A helix rich in alanine, valine and isoleucine offers a binder plenty of nonpolar surface but few charges to pair with. The chemical problem here is to cover such a helix while accommodating the polar groups along it and the exposed backbone of a neighboring strand. The target is the ribosomal processing cysteine protease Prp from a Clostridiales bacterium, possibly just one domain of it.

Target sequence: MIRVFVQYGQDGLIREFAVKGHAGHGEAGRDIVCAAVSAVAQTAVIGLTDVVGICPKMVQKDGLLHCILPDGMSEREQAMAGTVLRTMFAGLKSIKCGYPNLLSIVEREVD

Starting binder sequence: SEEEERREIRRRARFLIRGFREILESLRDYPSVDREEFRRIRRALDRLARDAREGRATKEQRLRLARLFLRLVFRALERARNA

Structure prediction before any mutation:
Amino acid sequence: MIRVFVQYGQDGLIREFAVKGHAGHGEAGRDIVCAAVSAVAQTAVIGLTDVVGICPKMVQKDGLLHCILPDGMSEREQAMAGTVLRTMFAGLKSIKCGYPNLLSIVEREVD
Amino acid sequence: SEEEERREIRRRARFLIRGFREILESLRDYPSVDREEFRRIRRALDRLARDAREGRATKEQRLRLARLFLRLVFRALERARNA
Repeated sequence: MIRVFVQYGQDGLIREFAVKGHAGHGEAGRDIVCAAVSAVAQTAVIGLTDVVGICPKMVQKDGLLHCILPDGMSEREQAMAGTVLRTMFAGLKSIKCGYPNLLSIVEREVD
Repeated sequence: SEEEERREIRRRARFLIRGFREILESLRDYPSVDREEFRRIRRALDRLARDAREGRATKEQRLRLARLFLRLVFRALERARNA
């Protein structure tokens, strides 16, 4: 099971996401689905760093990719980062629709 | 400062290279993956790694690598669904 976590902020924008799952483990079809999820997530990080120009906090180890948006973004940066991450999430949901048993998506709102 | 900028460039490159190498490794023997596209991505990643060590990695290289990876994985997904 590949696990995706998304945390929303008070503004309704994605502020944090994580992807966990190791490629190459076991089941038929899991490796390519894991690779697709990872490629979409990595592309979103490129969008944040190279297109928006922000520097998120990042962890990447042991099959975990964890990304947290920085504090103090301008209104323009927030809008652009929001668009990048909503595009990423739409892509992940599309993968889940094709492979519902291989991908788990959990969304968390602000309490 | 120039030193801080160089450190940031190297850090971003290492993060990206590590992420893409893990993806590429996961696909080494996957049957629906196009072998020529796989080799093209490997060469692009190796070039990016070389250029990153020398401080010459560019946004264009990173974006091209992302594009090549997305194409490879989504085409392989389509083949796997139809198998």

All structures and changes in binding described here are a model's predictions, and none has been observed experimentally.

The binder is an 83-residue miniprotein that meets the target mainly through its first and third helices. Each design is made from the working design, the best so far, and compared with it. Substitutions are always in the binder.

## Design 1: positions 15 and 70

What happens when F15N in helix 1 is combined with L70A in helix 3? The design ranks lower, and neither substitution is kept. F15 originally rests against target M58, Q60 and L65, with a backbone hydrogen bond to Q60, while L70 covers target A39, V40 and T43. Afterward, the model cannot place the binder with confidence. Losing nonpolar bulk from both helices probably undermines the fit, but the blame cannot be assigned to either substitution alone.

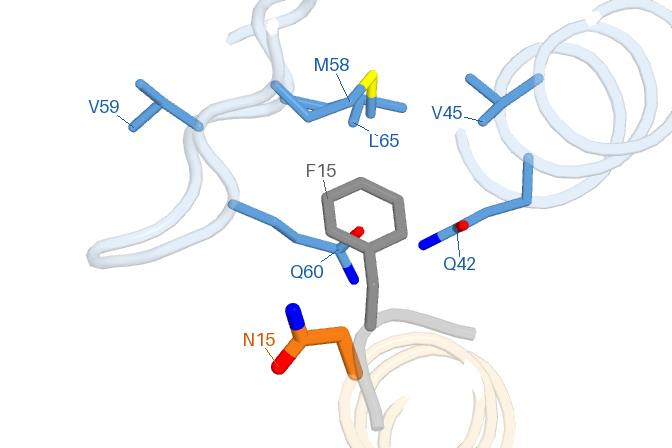
The F15N site near target M58, Q60 and L65, with the old side chain in gray, the new one in orange and target residues in blue. These views use one predicted model apiece and draw its polar contacts as dashes; a bond that most other predictions lack is treated as absent in the text.

## Design 2: position 63

How does L63F in helix 3 fare? It ranks about level with the working design and is set aside. Leucine touches target I46, and phenylalanine keeps that contact while reaching D50 and V51. There seems to be room for a ring, but touching more residues brings no evident gain.

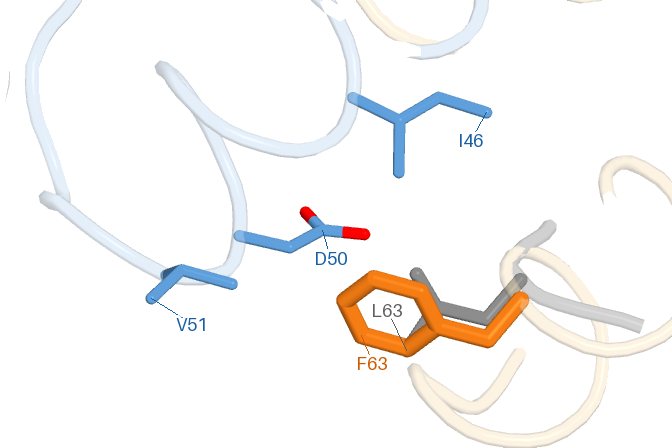
L63F with target I46, D50 and V51.

## Design 3: position 30

What does Y30H do in the loop after helix 1? It is far superior by the score and becomes the working design. Tyrosine lies against target D31 and I32, whereas histidine touches only I32. A smaller ring may sit more comfortably beside the acidic D31, though the contacts alone do not explain so large a gain.

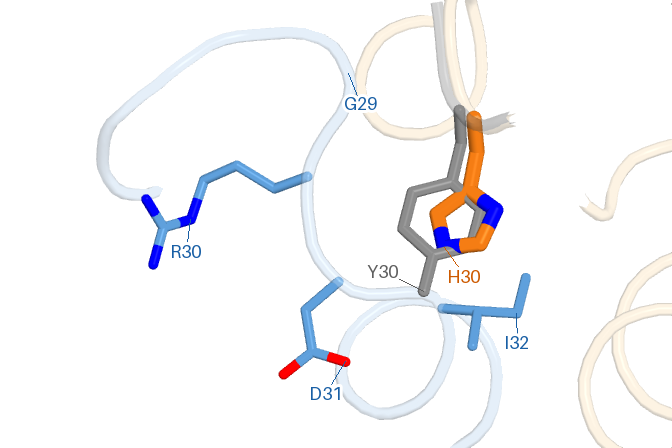
Y30H beside target D31 and I32.

## Design 4: position 12

How does R12W in helix 1 compare? The design is inferior by the score, so arginine stays. Its hydrogen bond to the backbone of target P56 gives way to tryptophan packing against T49, C55 and M58. Binder F15 also loses its packing against target Q60, suggesting that the bulky indole disturbs the fit one helical turn away.

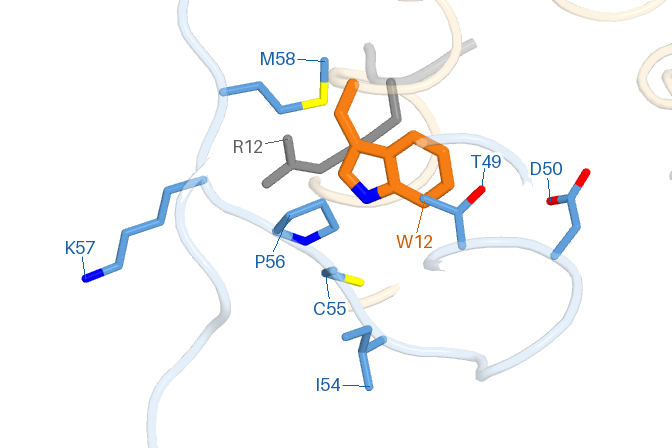
R12W among target T49, C55, P56 and M58.

## Design 5: position 22

What follows from reversing a charge in helix 1 with E22R? The design ranks higher, and the substitution is carried forward. Glutamate has no lasting contact with the target, and arginine only grazes Q60 and K61. Binder F15, however, picks up packing against target L65. The benefit may come from a better-seated helix or from a more suitable charge near the target's D62, although no salt bridge appears.

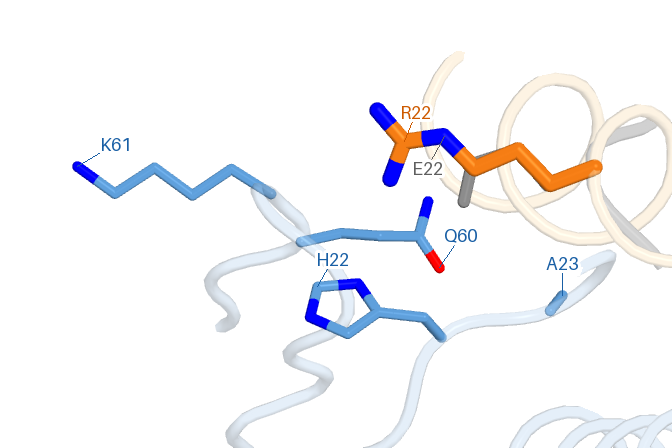
E22R near target Q60 and K61.

## Design 6: position 41

Does I41V in helix 2 change the ranking? The two designs are roughly tied, and isoleucine remains. Neither side chain makes a steady target contact, so removing one carbon here might be expected to matter little. Binder R12 loses contact with target T49, and binder V73 with target I32, at no apparent cost.

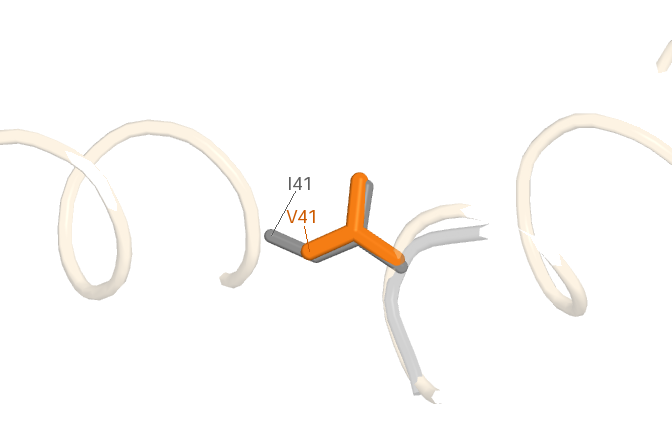
I41V, with no target residue close enough to be drawn.

## Design 7: position 23

What is the effect of I23T in helix 1? The design ranks far lower and is discarded. Isoleucine covers target A35, S38 and A39, while threonine reaches only A35 and S38. These short target side chains offer a shallow surface that a nonpolar partner can fit closely. Threonine probably leaves part of it uncovered and brings in a hydroxyl that is costly to bury.

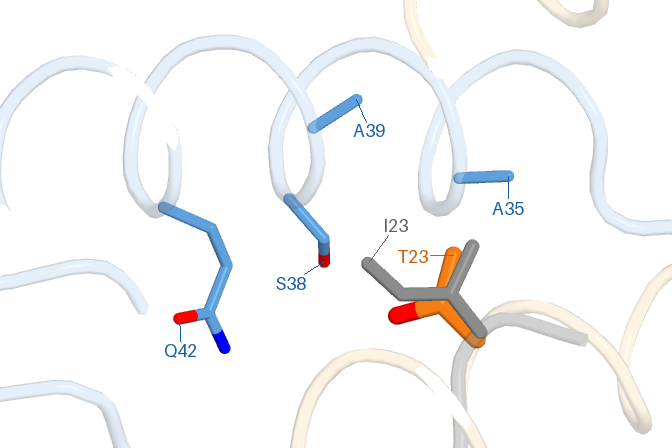
I23T against target A35, S38 and A39.

## Design 8: position 20

What comes of adding a hydroxyl in helix 1 through F20Y? The result is superior by the score and becomes the working design. Both rings lie against target Q42 and I46, and elsewhere binder V73 loses contact with target I32. Tyrosine may suit this mixed polar and nonpolar patch, but no new hydrogen bond appears, and the contacts leave the gain unexplained.

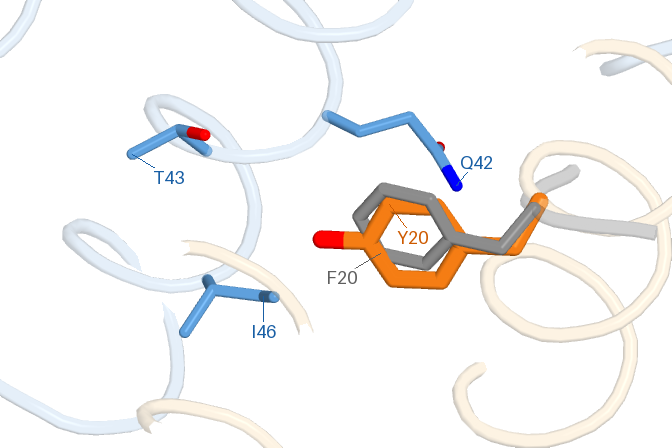
F20Y beside target Q42, T43 and I46.

## Design 9: positions 26 and 41

How do S26Y in helix 1 and I41V in helix 2 fare together? The design ranks higher, and both are carried forward. S26 forms a backbone-to-backbone hydrogen bond with target R30, whereas Y26 lays its ring against target D31, C34 and A35. V41 again has no steady target contact. Since I41V alone made little difference earlier, the added surface of tyrosine is the likelier cause.

Other contacts shift too. Binder R62 gains packing against target D50, and binder F74 against target A36. Binder L27 and A76 both leave target I32, and binder L77 loses its backbone hydrogen bond to target Y99.

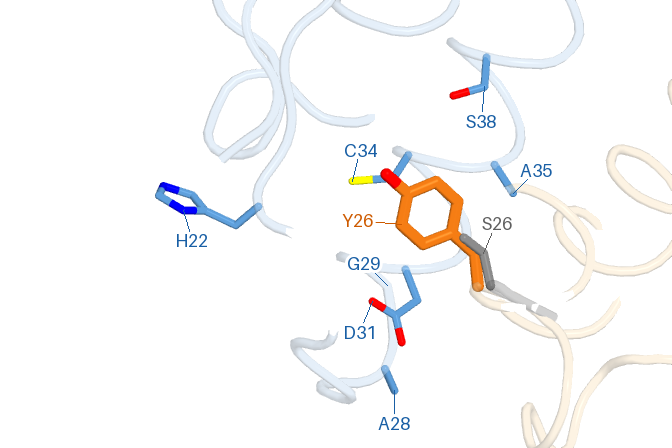
S26Y near target D31, C34 and A35.

## Design 10: position 19

Where does G19L in helix 1 place the design? It is far inferior by the score, so glycine stays. G19 only brushes target Q42 and Q60, and with leucine there the model finds no reliable binding arrangement. The likely reason is crowding: glycine can make few contacts and still be valuable because it lets a helix approach closely.

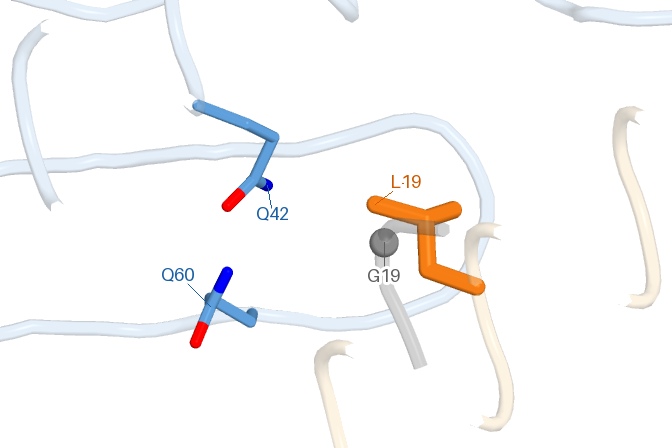
G19L near target Q42 and Q60.

## Design 11: position 73

What does V73L do in helix 3? The design ranks far lower and is not kept. Valine sits against target A35 and A36, and leucine extends to A39 as well. Binder Y26 and H30 gain contacts with the target's G29–R30 loop, but binder F74 loses target A36 and I95, and binder R62 loses its packing against target D50. The longer side chain plausibly props helix 3 away from the surface, disturbing contacts on either side.

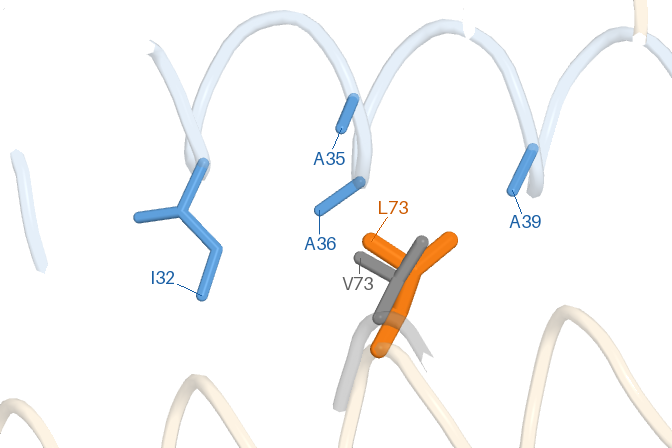
V73L facing target A35, A36 and A39.

## Design 12: positions 7 and 36

What results from pairing R7E in helix 1 with E36A in helix 2? The ranking is essentially unchanged, and neither is adopted. Neither binder position holds a target contact before or after. Together, these charge changes away from the interface appear to be tolerated, though their separate effects are unknown.

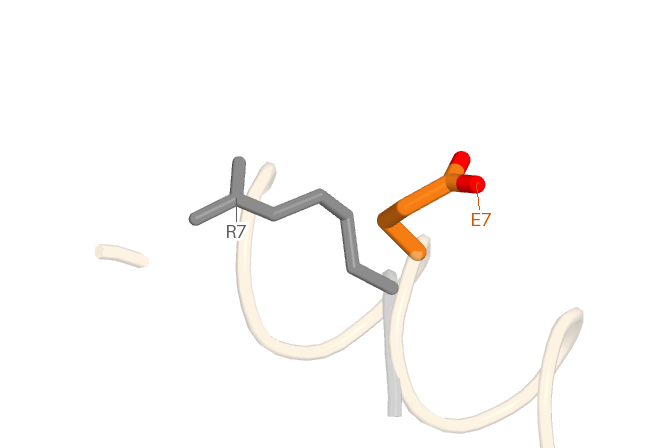
R7E, with no target residue near enough to appear.

## Design 13: position 20

What happens when Y20G removes a side chain from helix 1? The design is about equal by the score, and tyrosine is retained. The ring's packing against target Q42 and I46 gives way to a hydrogen bond from the glycine backbone to Q42, while binder L16 loses its own backbone bond to that residue. Binder R12 exchanges packing against target M58 for a hydrogen bond to the T49 backbone, and binder F15 trades target V59 for Q42. This rearrangement may compensate for the missing ring, which appears dispensable.

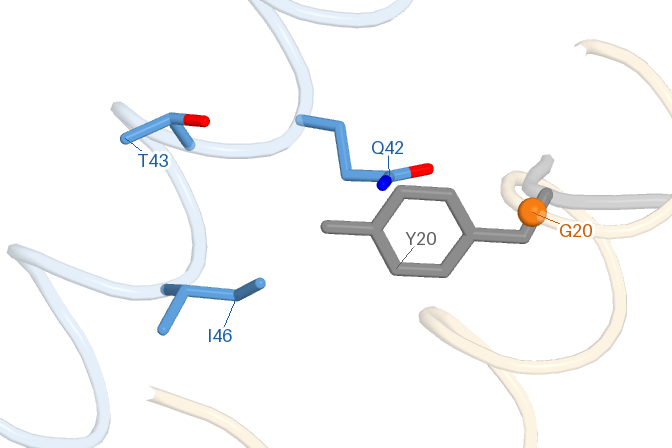
Y20G near target Q42 and I46.

## Design 14: position 19

How does a single added methyl group, G19A, affect the design? It ranks lower, leaving glycine in place. Alanine turns a glancing contact into packing against target Q42. Binder L16 now packs against Q42 too, but loses its backbone hydrogen bond to it. Binder F15 loses target V45, R12 moves from target M58 to C55, and L27 regains target I32. Alanine usually favors helices more than glycine does, so this result, together with G19L, points to a lack of room.

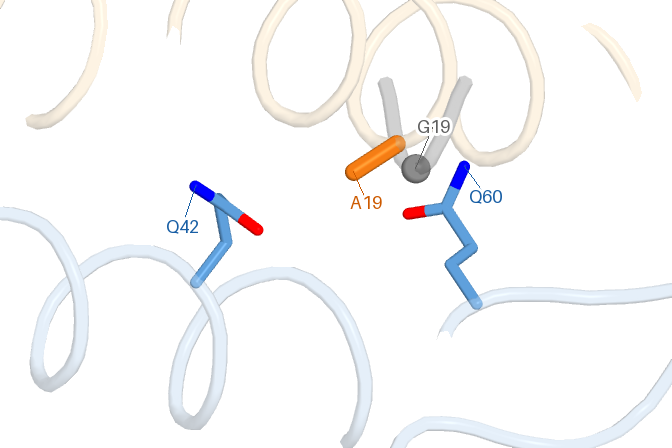
G19A beside target Q42 and Q60.

## Design 15: position 12

How does R12F in helix 1 rank? It is on a par with the working design, which keeps arginine. R12 now lies against target T49 and M58, and phenylalanine preserves both contacts while adding I46 and D50. Tryptophan's earlier result may therefore reflect its size or shape more than the loss of charge, although it was tried in a different working design.

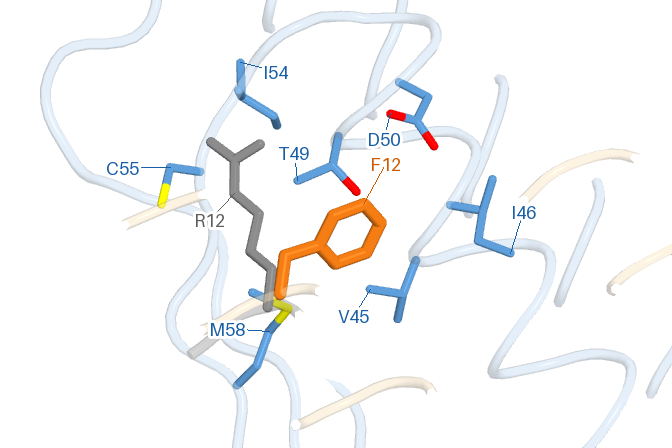
R12F among target I46, T49, D50 and M58.

## Design 16: position 20

What does Y20R bring to helix 1? By the score it is far inferior, and it is dropped. Arginine packs against target Q42 and hydrogen-bonds to it, but gives up tyrosine's contact with I46. Binder F15 loses target V45 and its backbone bond to Q60, and L16 loses its backbone bond to Q42. In helix 3, F69, A76 and L77 gain contacts with target A39, I32 and V33, respectively. Because glycine is tolerated here, the missing ring is an insufficient explanation. More likely, a long, charged side chain fits poorly beside I46 and displaces helix 1.

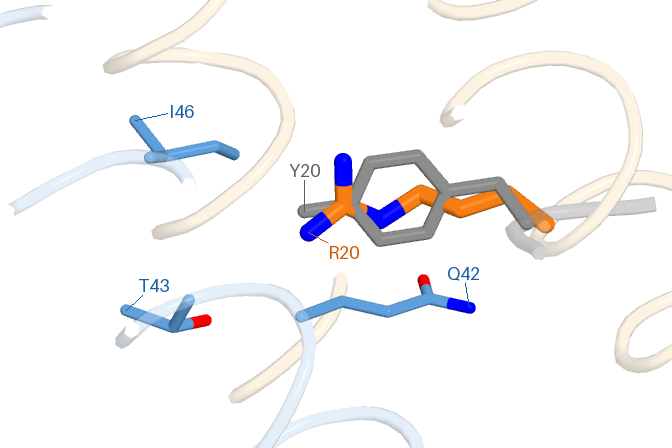
Y20R next to target Q42, T43 and I46.

## What the predictions favor

The best overall is design 9, which carries F20Y, E22R, S26Y, Y30H and I41V. It ranks far higher than the starting binder, and its interface is predicted with confidence.

Final binder sequence: SEEEERREIRRRARFLIRGYRRILEYLRDHPSVDREEFRRVRRALDRLARDAREGRATKEQRLRLARLFLRLVFRALERARNA

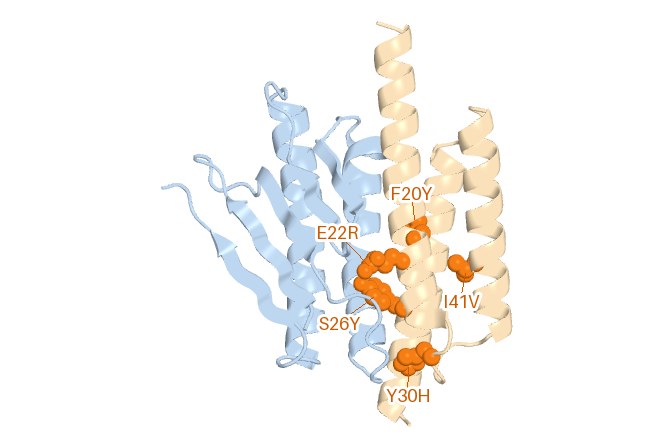
The whole final complex, with the target in pale blue, the binder in pale orange and the side chains that differ from the start as orange spheres.

The predictions favor a closely fitted nonpolar face over the target's A35–I46 stretch. On the binder, that means isoleucine at 23 and compact valine at 73, supported by L16, L63, L70 and F74. F15 covers the neighboring strands and binds the backbone of target Q60. It is prudent to keep both F15 and L70, though they were only replaced together. Glycine at 19 appears to leave the necessary clearance near target Q42 and Q60.

Around this core, the model favors histidine at binder position 30 against target I32, arginine at 22 beside target G63, and probably tyrosine at 26 over target C34 and A35. Binder R62 retains a salt bridge with target D50. Tyrosine is preferred to phenylalanine at 20, although glycine does about as well, and phenylalanine is tolerated without benefit at 12 and 63.

The predictions argue against added bulk at binder positions 19 and 73, a smaller polar side chain at 23, arginine at 20 and tryptophan at 12. For this target, they favor side chains that fit the available space and leave neighboring contacts intact over those that simply touch more of the surface.